The starting design is an 86-residue minibinder with four helices, modelled against a DUF7344 domain-containing protein from an unclassified Haladaptatus. Every structure and binding outcome here is computed, and none has been measured.

Target sequence: MSSDFTGVPGANSKNDDVHSDDLDAMMAVLADYRRRYVLYHLRNCETPVEREELADRIIDWDDRTTEHDKPDVLTELHHKHIPKLEEAGIIERDGERVLLDESDVPITSYLDLIRELEPSTSF

Starting binder: MKKKLSKEALEVLKKYKKYEKEVIKEYGEGSKEYNEFNRNRAKDLFEVYDEDVSEEELKKELKKIPIIGAVFSLHYIREKLKKKKQ

Predicted complex (target, then binder):
Amino acid sequence: MSSDFTGVPGANSKNDDVHSDDLDAMMAVLADYRRRYVLYHLRNCETPVEREELADRIIDWDDRTTEHDKPDVLTELHHKHIPKLEEAGIIERDGERVLLDESDVPITSYLDLIRELEPSTSF
Amino acid sequence: MKKKLSKEALEVLKKYKKYEKEVIKEYGEGSKEYNEFNRNRAKDLFEVYDEDVSEEELKKELKKIPIIGAVFSLHYIREKLKKKKQ
Repeated sequence: MSSDFTGVPGANSKNDDVHSDDLDAMMAVLADYRRRYVLYHLRNCETPVEREELADRIIDWDDRTTEHDKPDVLTELHHKHIPKLEEAGIIERDGERVLLDESDVPITSYLDLIRELEPSTSF
Repeated sequence: MKKKLSKEALEVLKKYKKYEKEVIKEYGEGSKEYNEFNRNRAKDLFEVYDEDVSEEELKKELKKIPIIGAVFSLHYIREKLKKKKQ
């Protein structure tokens, strides 16, 4: 595949009146399904939330994981997902707990868009 | 009776479907390249999108593609139609 995949007919790399750096950044963050699970949980429960509770929700919702995977899920949360979400301005830390930070980024709006398009789910 | 997506719009979706697995495999769903792929799909779809087709019918077709791509297209069309009406 060419380095310029925009070789698809009719393609342009950017449209600045609708497509934005904010949308691009948000979609990159939301591309990981475990990060989506974290955000769904934070939105639907009383916050701030313990990291162990987030790991439990990932295990509950991801058919590919079991309780044996919990140490790895916690490690991934601590080193990958929480830092990525914090860097993007989507969550705040409260000690060892986390909560949504919607002040700078309208994450709820993007989660609503995703919900409109996902198959029927328990989220 | 709801108006369905045109043949032209369905052909845009079919065109991009040919490459989607390869783009995701090579670059990843969180990549700049996948974002560009999805932006281009959204633009091409809007160019042939009939405003009389309901958002519900659009969503039926978008649910058949990966979620991030579906969101790019829905967001783009929704916002472009909003601006067009101003």

The binder's fourth helix lays Ile67, Ile68, Val71, Phe72 and Leu74 across a hydrophobic patch formed by the target's Leu23, Met27, Leu30, Ala31, Leu113, Ile114 and Leu117. The first two helices meet the target's N-terminal loop, and the third approaches its Glu116. Each variant is compared with the incumbent, the best design so far, and all substitutions are in the binder.

What is the net effect on binding of Y27W + K83R?

Prediction: No net effect. Position 27 stays clear of the target. Lys83 only grazes the target's Asp17, while arginine forms a salt bridge with it and touches Val18, without evident benefit.

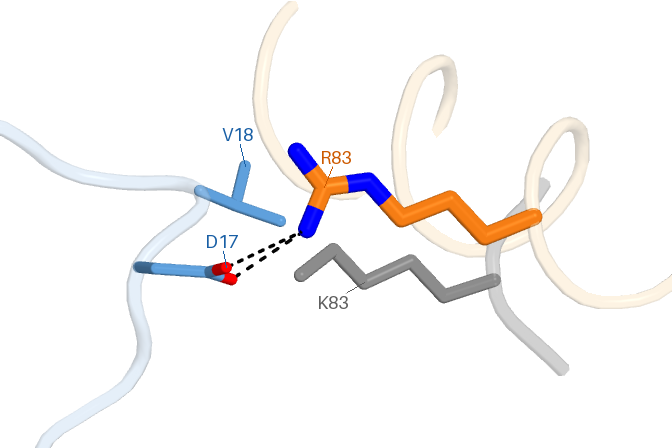
K83R beside the target's Asp17 and Val18, with the old side chain gray, the new one orange and target residues blue. These views use one predicted model apiece and draw its polar contacts as dashes; the discussion ignores those that don't recur across predictions.

Does R39Y + H75A tend to improve or spoil binding?

Prediction: It spoils it badly. Tyrosine gives up Arg39's contact with the target's His19 and salt bridge to Asp24, while alanine hardly reaches Leu23 and Leu113, which His75 covered. The binder shifts, and either substitution could be responsible.

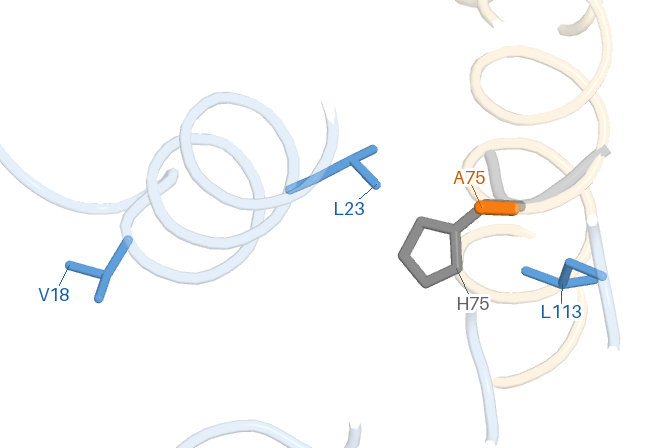
H75A with the target's Val18, Leu23 and Leu113.

Is K59I + A70W better, worse or a tie?

Prediction: Far worse. Isoleucine cannot keep Lys59's salt bridge to the target's Glu116. Tryptophan extends position 70's reach from Leu117 to Leu113 and Ile114, but the binder moves, suggesting that the ring needs more room than is available.

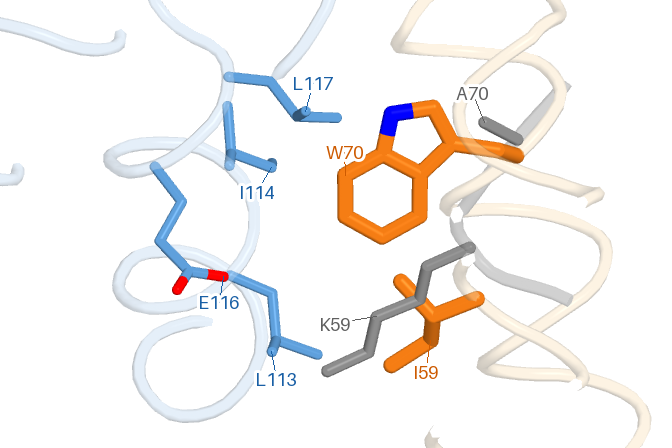
A70W and K59I with the target's Leu113, Ile114, Glu116 and Leu117.

Is R39Y + N40Y a help, a hindrance or neither?

Prediction: A major hindrance. The original residues touch the target's His19, Asp24, Ala11 and Asn12, but the variant cannot be placed reliably, so its contacts are unknown. Tyrosine at 39 has now accompanied two steep losses, though never alone.

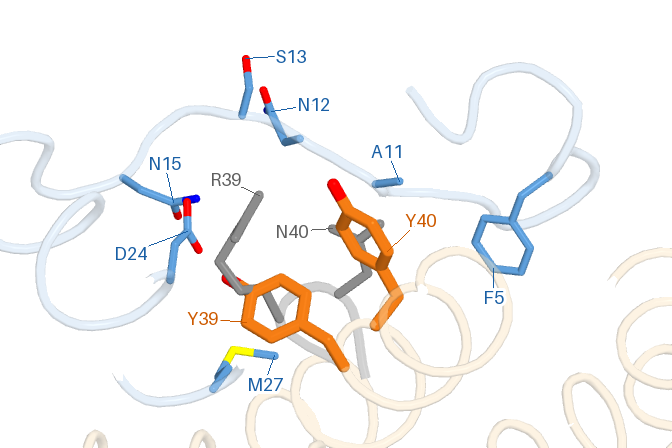
N40Y and R39Y with the target's Phe5, Ala11, Asn12, Ser13, Asn15, Asp24 and Met27.

Is K59D + I67A worse at binding than the incumbent?

Prediction: Yes, much worse. Aspartate loses the salt bridge and has the same charge as the target's Glu116. Alanine at 67 keeps Leu117 but gives up Ile114 and Glu118. Both losses plausibly matter, and the binder shifts.

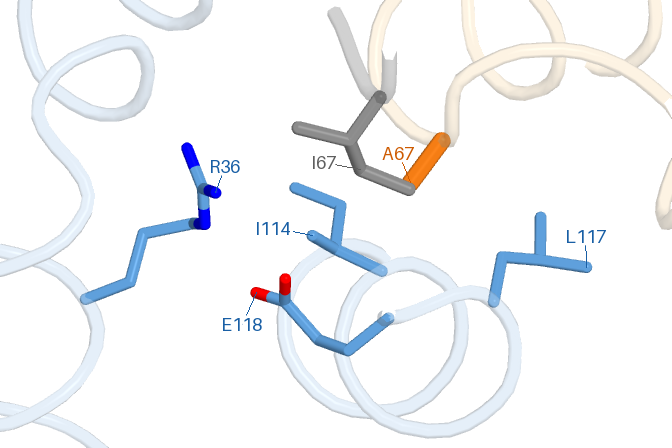
I67A with the target's Arg36, Ile114, Leu117 and Glu118.

What does D44M + I68W do to binding overall?

Prediction: A net loss. Position 44 goes from brushing the target's Gly10 and Ala11 to no lasting contact. Trp68 retains Met27, Leu30 and Ala31 and adds Ile114, yet contacts elsewhere with Val8 and Asn12 disappear. The larger ring may disturb the surrounding fit.

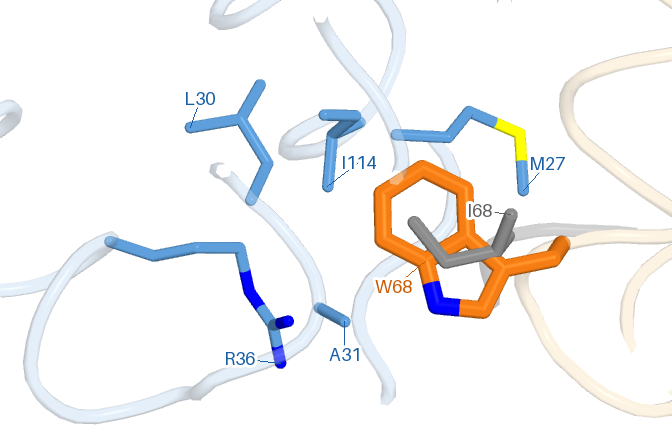
I68W with the target's Met27, Leu30, Ala31, Arg36 and Ile114.

Would Y19E + L74M improve binding or spoil it?

Prediction: It seems to do neither. Position 19 makes no stable contact either way, and methionine, flexible and hydrophobic, covers the target's Leu113 and Leu117 as leucine did. The binder shifts and loses contacts with Val8 and Ala11, apparently at little cost.

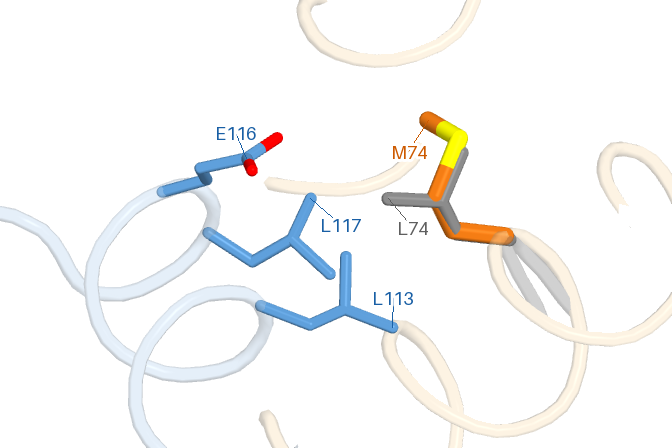
L74M with the target's Leu113, Glu116 and Leu117.

Which tag fits Y76H + K80R: better, worse or tie?

Prediction: Tie. Tyr76 rests against the target's Val18 and His19, and Lys80 against Val18. Neither replacement holds a contact once the binder moves, so these loop interactions look dispensable.

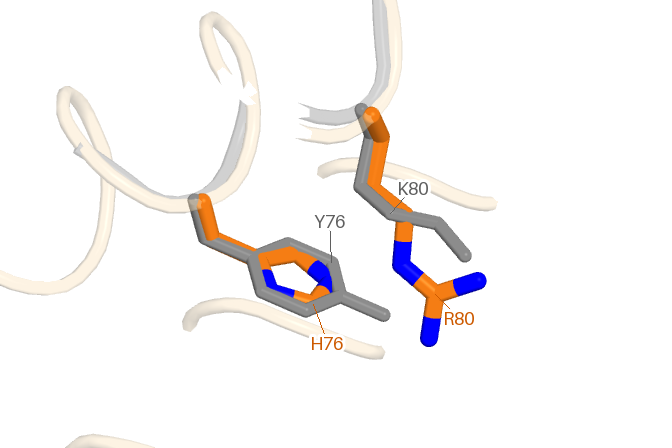
Y76H and K80R, with the old binder overlaid on the new pose and no target residue near enough to draw.

What is the verdict on N35G + V71I: help, hindrance or neither?

Prediction: A hindrance. Glycine loses Asn35's hydrogen bond to the backbone of the target's Asp24 and may also weaken the helix. Ile71 keeps Val71's partners Met27, Leu113 and Ile114, but not Leu117, as the binder shifts.

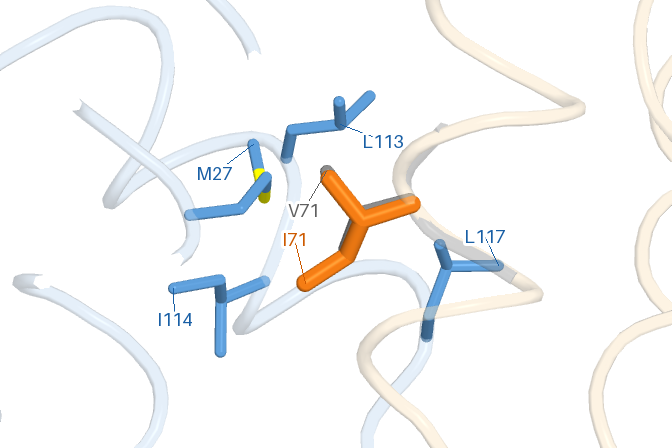
V71I with the target's Met27, Leu113, Ile114 and Leu117, the old binder overlaid on the new pose.

Does K15F + V71I bind worse than the incumbent?

Prediction: Yes, far worse. Phenylalanine loses Lys15's contact with the target's Val8 and hydrogen bond to the Pro9 backbone. Ile71 now touches only Met27 and Ile114 in a displaced binder. Both variants with this isoleucine fall behind, hinting that extra bulk fits poorly there.

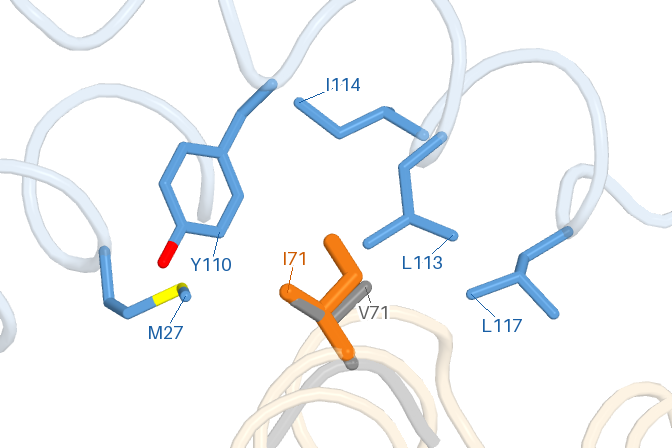
V71I with the target's Met27, Tyr110, Leu113, Ile114 and Leu117.

What is the net effect of K43M + Y76W?

Prediction: A large net loss. Lys43 hydrogen-bonds to the backbone of the target's Lys14 and touches Asn15 and His19; methionine does neither. Trp76 loses Val18 and His19 as the binder moves. Since Y76H + K80R shed those same contacts harmlessly, that loss alone is an unlikely explanation.

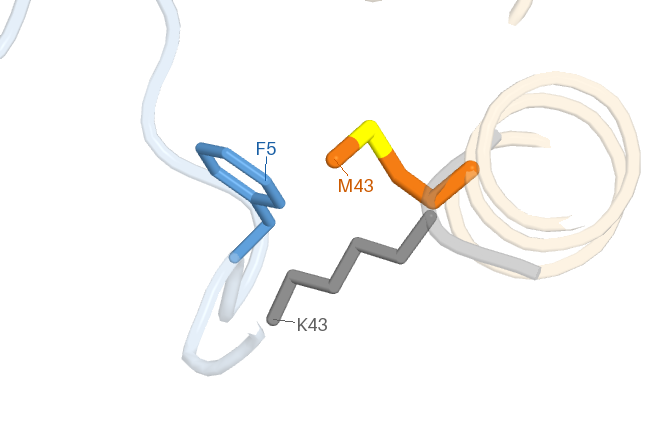
K43M with the target's Phe5, the old binder overlaid on the new pose.

Does K43E + E79V tend to improve or spoil binding?

Prediction: Neither, it seems. Glutamate also drops Lys43's contacts, while Val79 keeps the target's Val18 and adds Asp17 in a shifted pose. Lys43 thus appears replaceable, and the contacts leave the previous variant's decline unexplained.

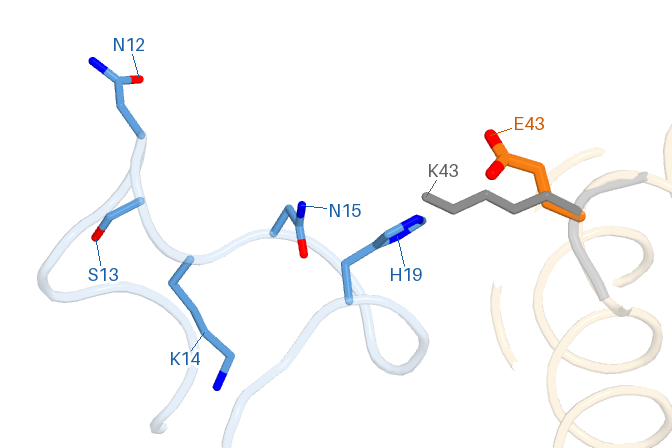
K43E with the target's Asn12, Ser13, Lys14, Asn15 and His19.

Is R39L + L62F better, worse or tied?

Prediction: Better. Leu39 gives up the salt bridge to the target's Asp24 but, unlike tyrosine, stays against His19. Phe62 only skims Leu117, as leucine did, and the binder's His75 gains Tyr110. A compact hydrophobic side chain may suit position 39, though credit belongs to the pair. This variant becomes the incumbent, and both substitutions carry forward.

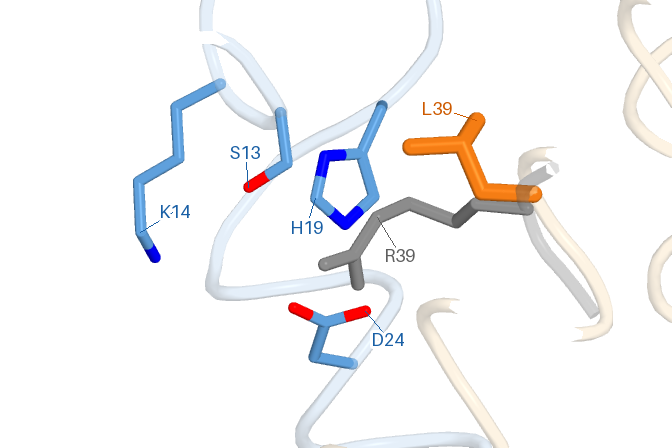
R39L with the target's Ser13, Lys14, His19 and Asp24.

Is E29M + A70L a help, a hindrance or neither?

Prediction: A serious hindrance. Glu29 just brushes the target's Ala31, and Ala70 sits against Leu117. No trustworthy placement emerges for the variant. Both enlargements of position 70 accompany large losses, which points to limited space without proving it.

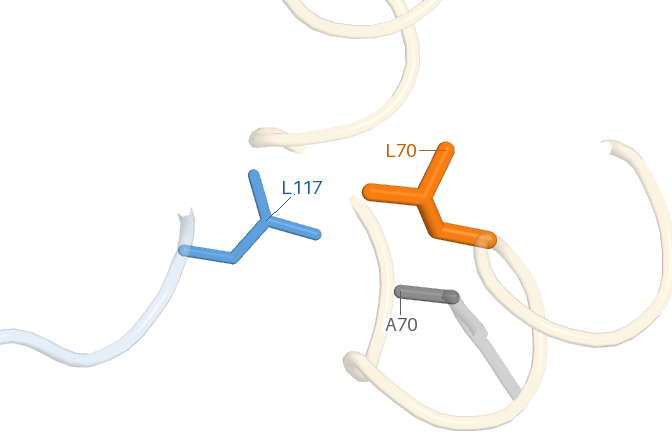
A70L with the target's Leu117.

Is V23Y + V71A worse at binding than the incumbent?

Prediction: No, it's better. Val23 barely reaches the target's Phe5 in the incumbent, whereas tyrosine lies against it, pairing aromatic rings. Ala71 keeps Met27 and Ile114 while releasing Leu113 and Leu117, and the binder's Lys83 gains a salt bridge to Asp17. Given the isoleucine variants, a smaller residue at 71 may let the helix settle more comfortably, but Tyr23 could equally supply the gain. Both substitutions enter the new incumbent.

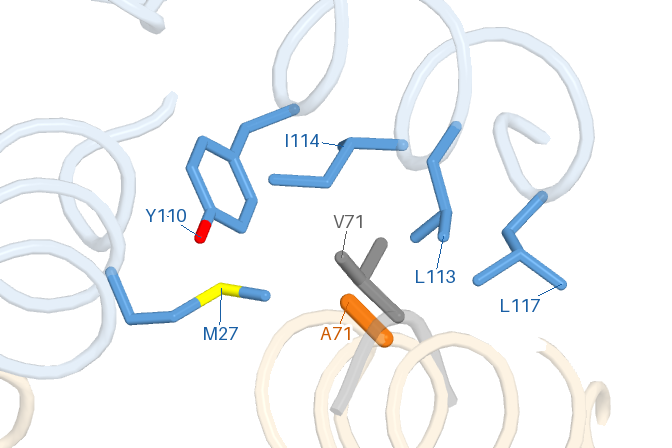
V71A with the target's Met27, Tyr110, Leu113, Ile114 and Leu117.

What is the net effect on binding of F72Q + R78V?

Prediction: A net loss. Polar glutamine keeps the target's Met27 but loses Leu23, both of which Phe72 covered. Valine removes Arg78's salt bridge to Glu116. The binder shifts, and its new contacts with His19 and Asp24 apparently fail to compensate.

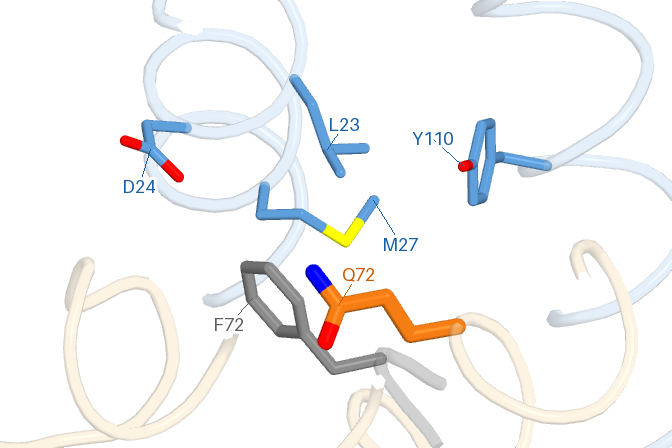
F72Q with the target's Leu23, Asp24, Met27 and Tyr110.

The best design overall carries V23Y + R39L + L62F + V71A. It is predicted to bind far better than the starting design, with a confidently modelled interface.

Final binder: MKKKLSKEALEVLKKYKKYEKEYIKEYGEGSKEYNEFNLNRAKDLFEVYDEDVSEEELKKEFKKIPIIGAAFSLHYIREKLKKKKQ

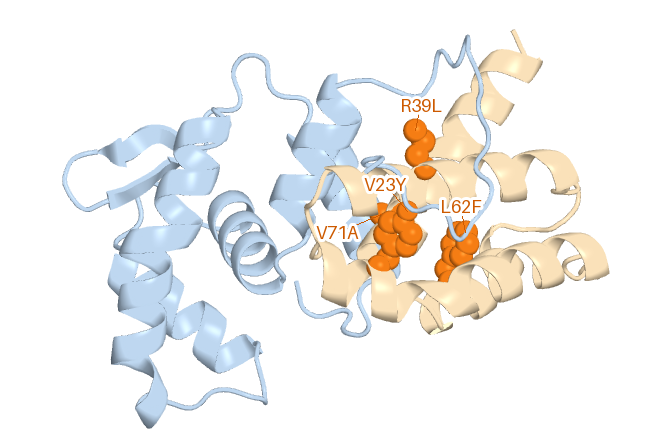
The final complex, with the target pale blue, the binder pale orange and side chains that differ from the start as orange spheres.

Although every substitution was tested with a partner, the predictions favor a consistent arrangement. The binder's fourth helix carries the interface, with aliphatic Ile67 and Ile68, aromatic Phe72, and leucine or methionine at 74 covering the target's hydrophobic patch. Small alanines suit 70 and 71, and His75 meets the target's Leu23 and Tyr110. Around this core, the favored design keeps positive Lys59 and Arg78 facing the target's Glu116 and Asn35 hydrogen-bonded to the Asp24 backbone. It also places Leu39 against His19, Tyr23 against Phe5 and Phe62 against Leu117. Binder positions 43, 76, 79, 80 and 83 tolerate some changes, though not all.

The predictions argue against added bulk at 68, 70 or 71, tyrosine at 39, trimming 67 or 75 to alanine, a polar residue at 72, and removing the positive charges near the target's Glu116.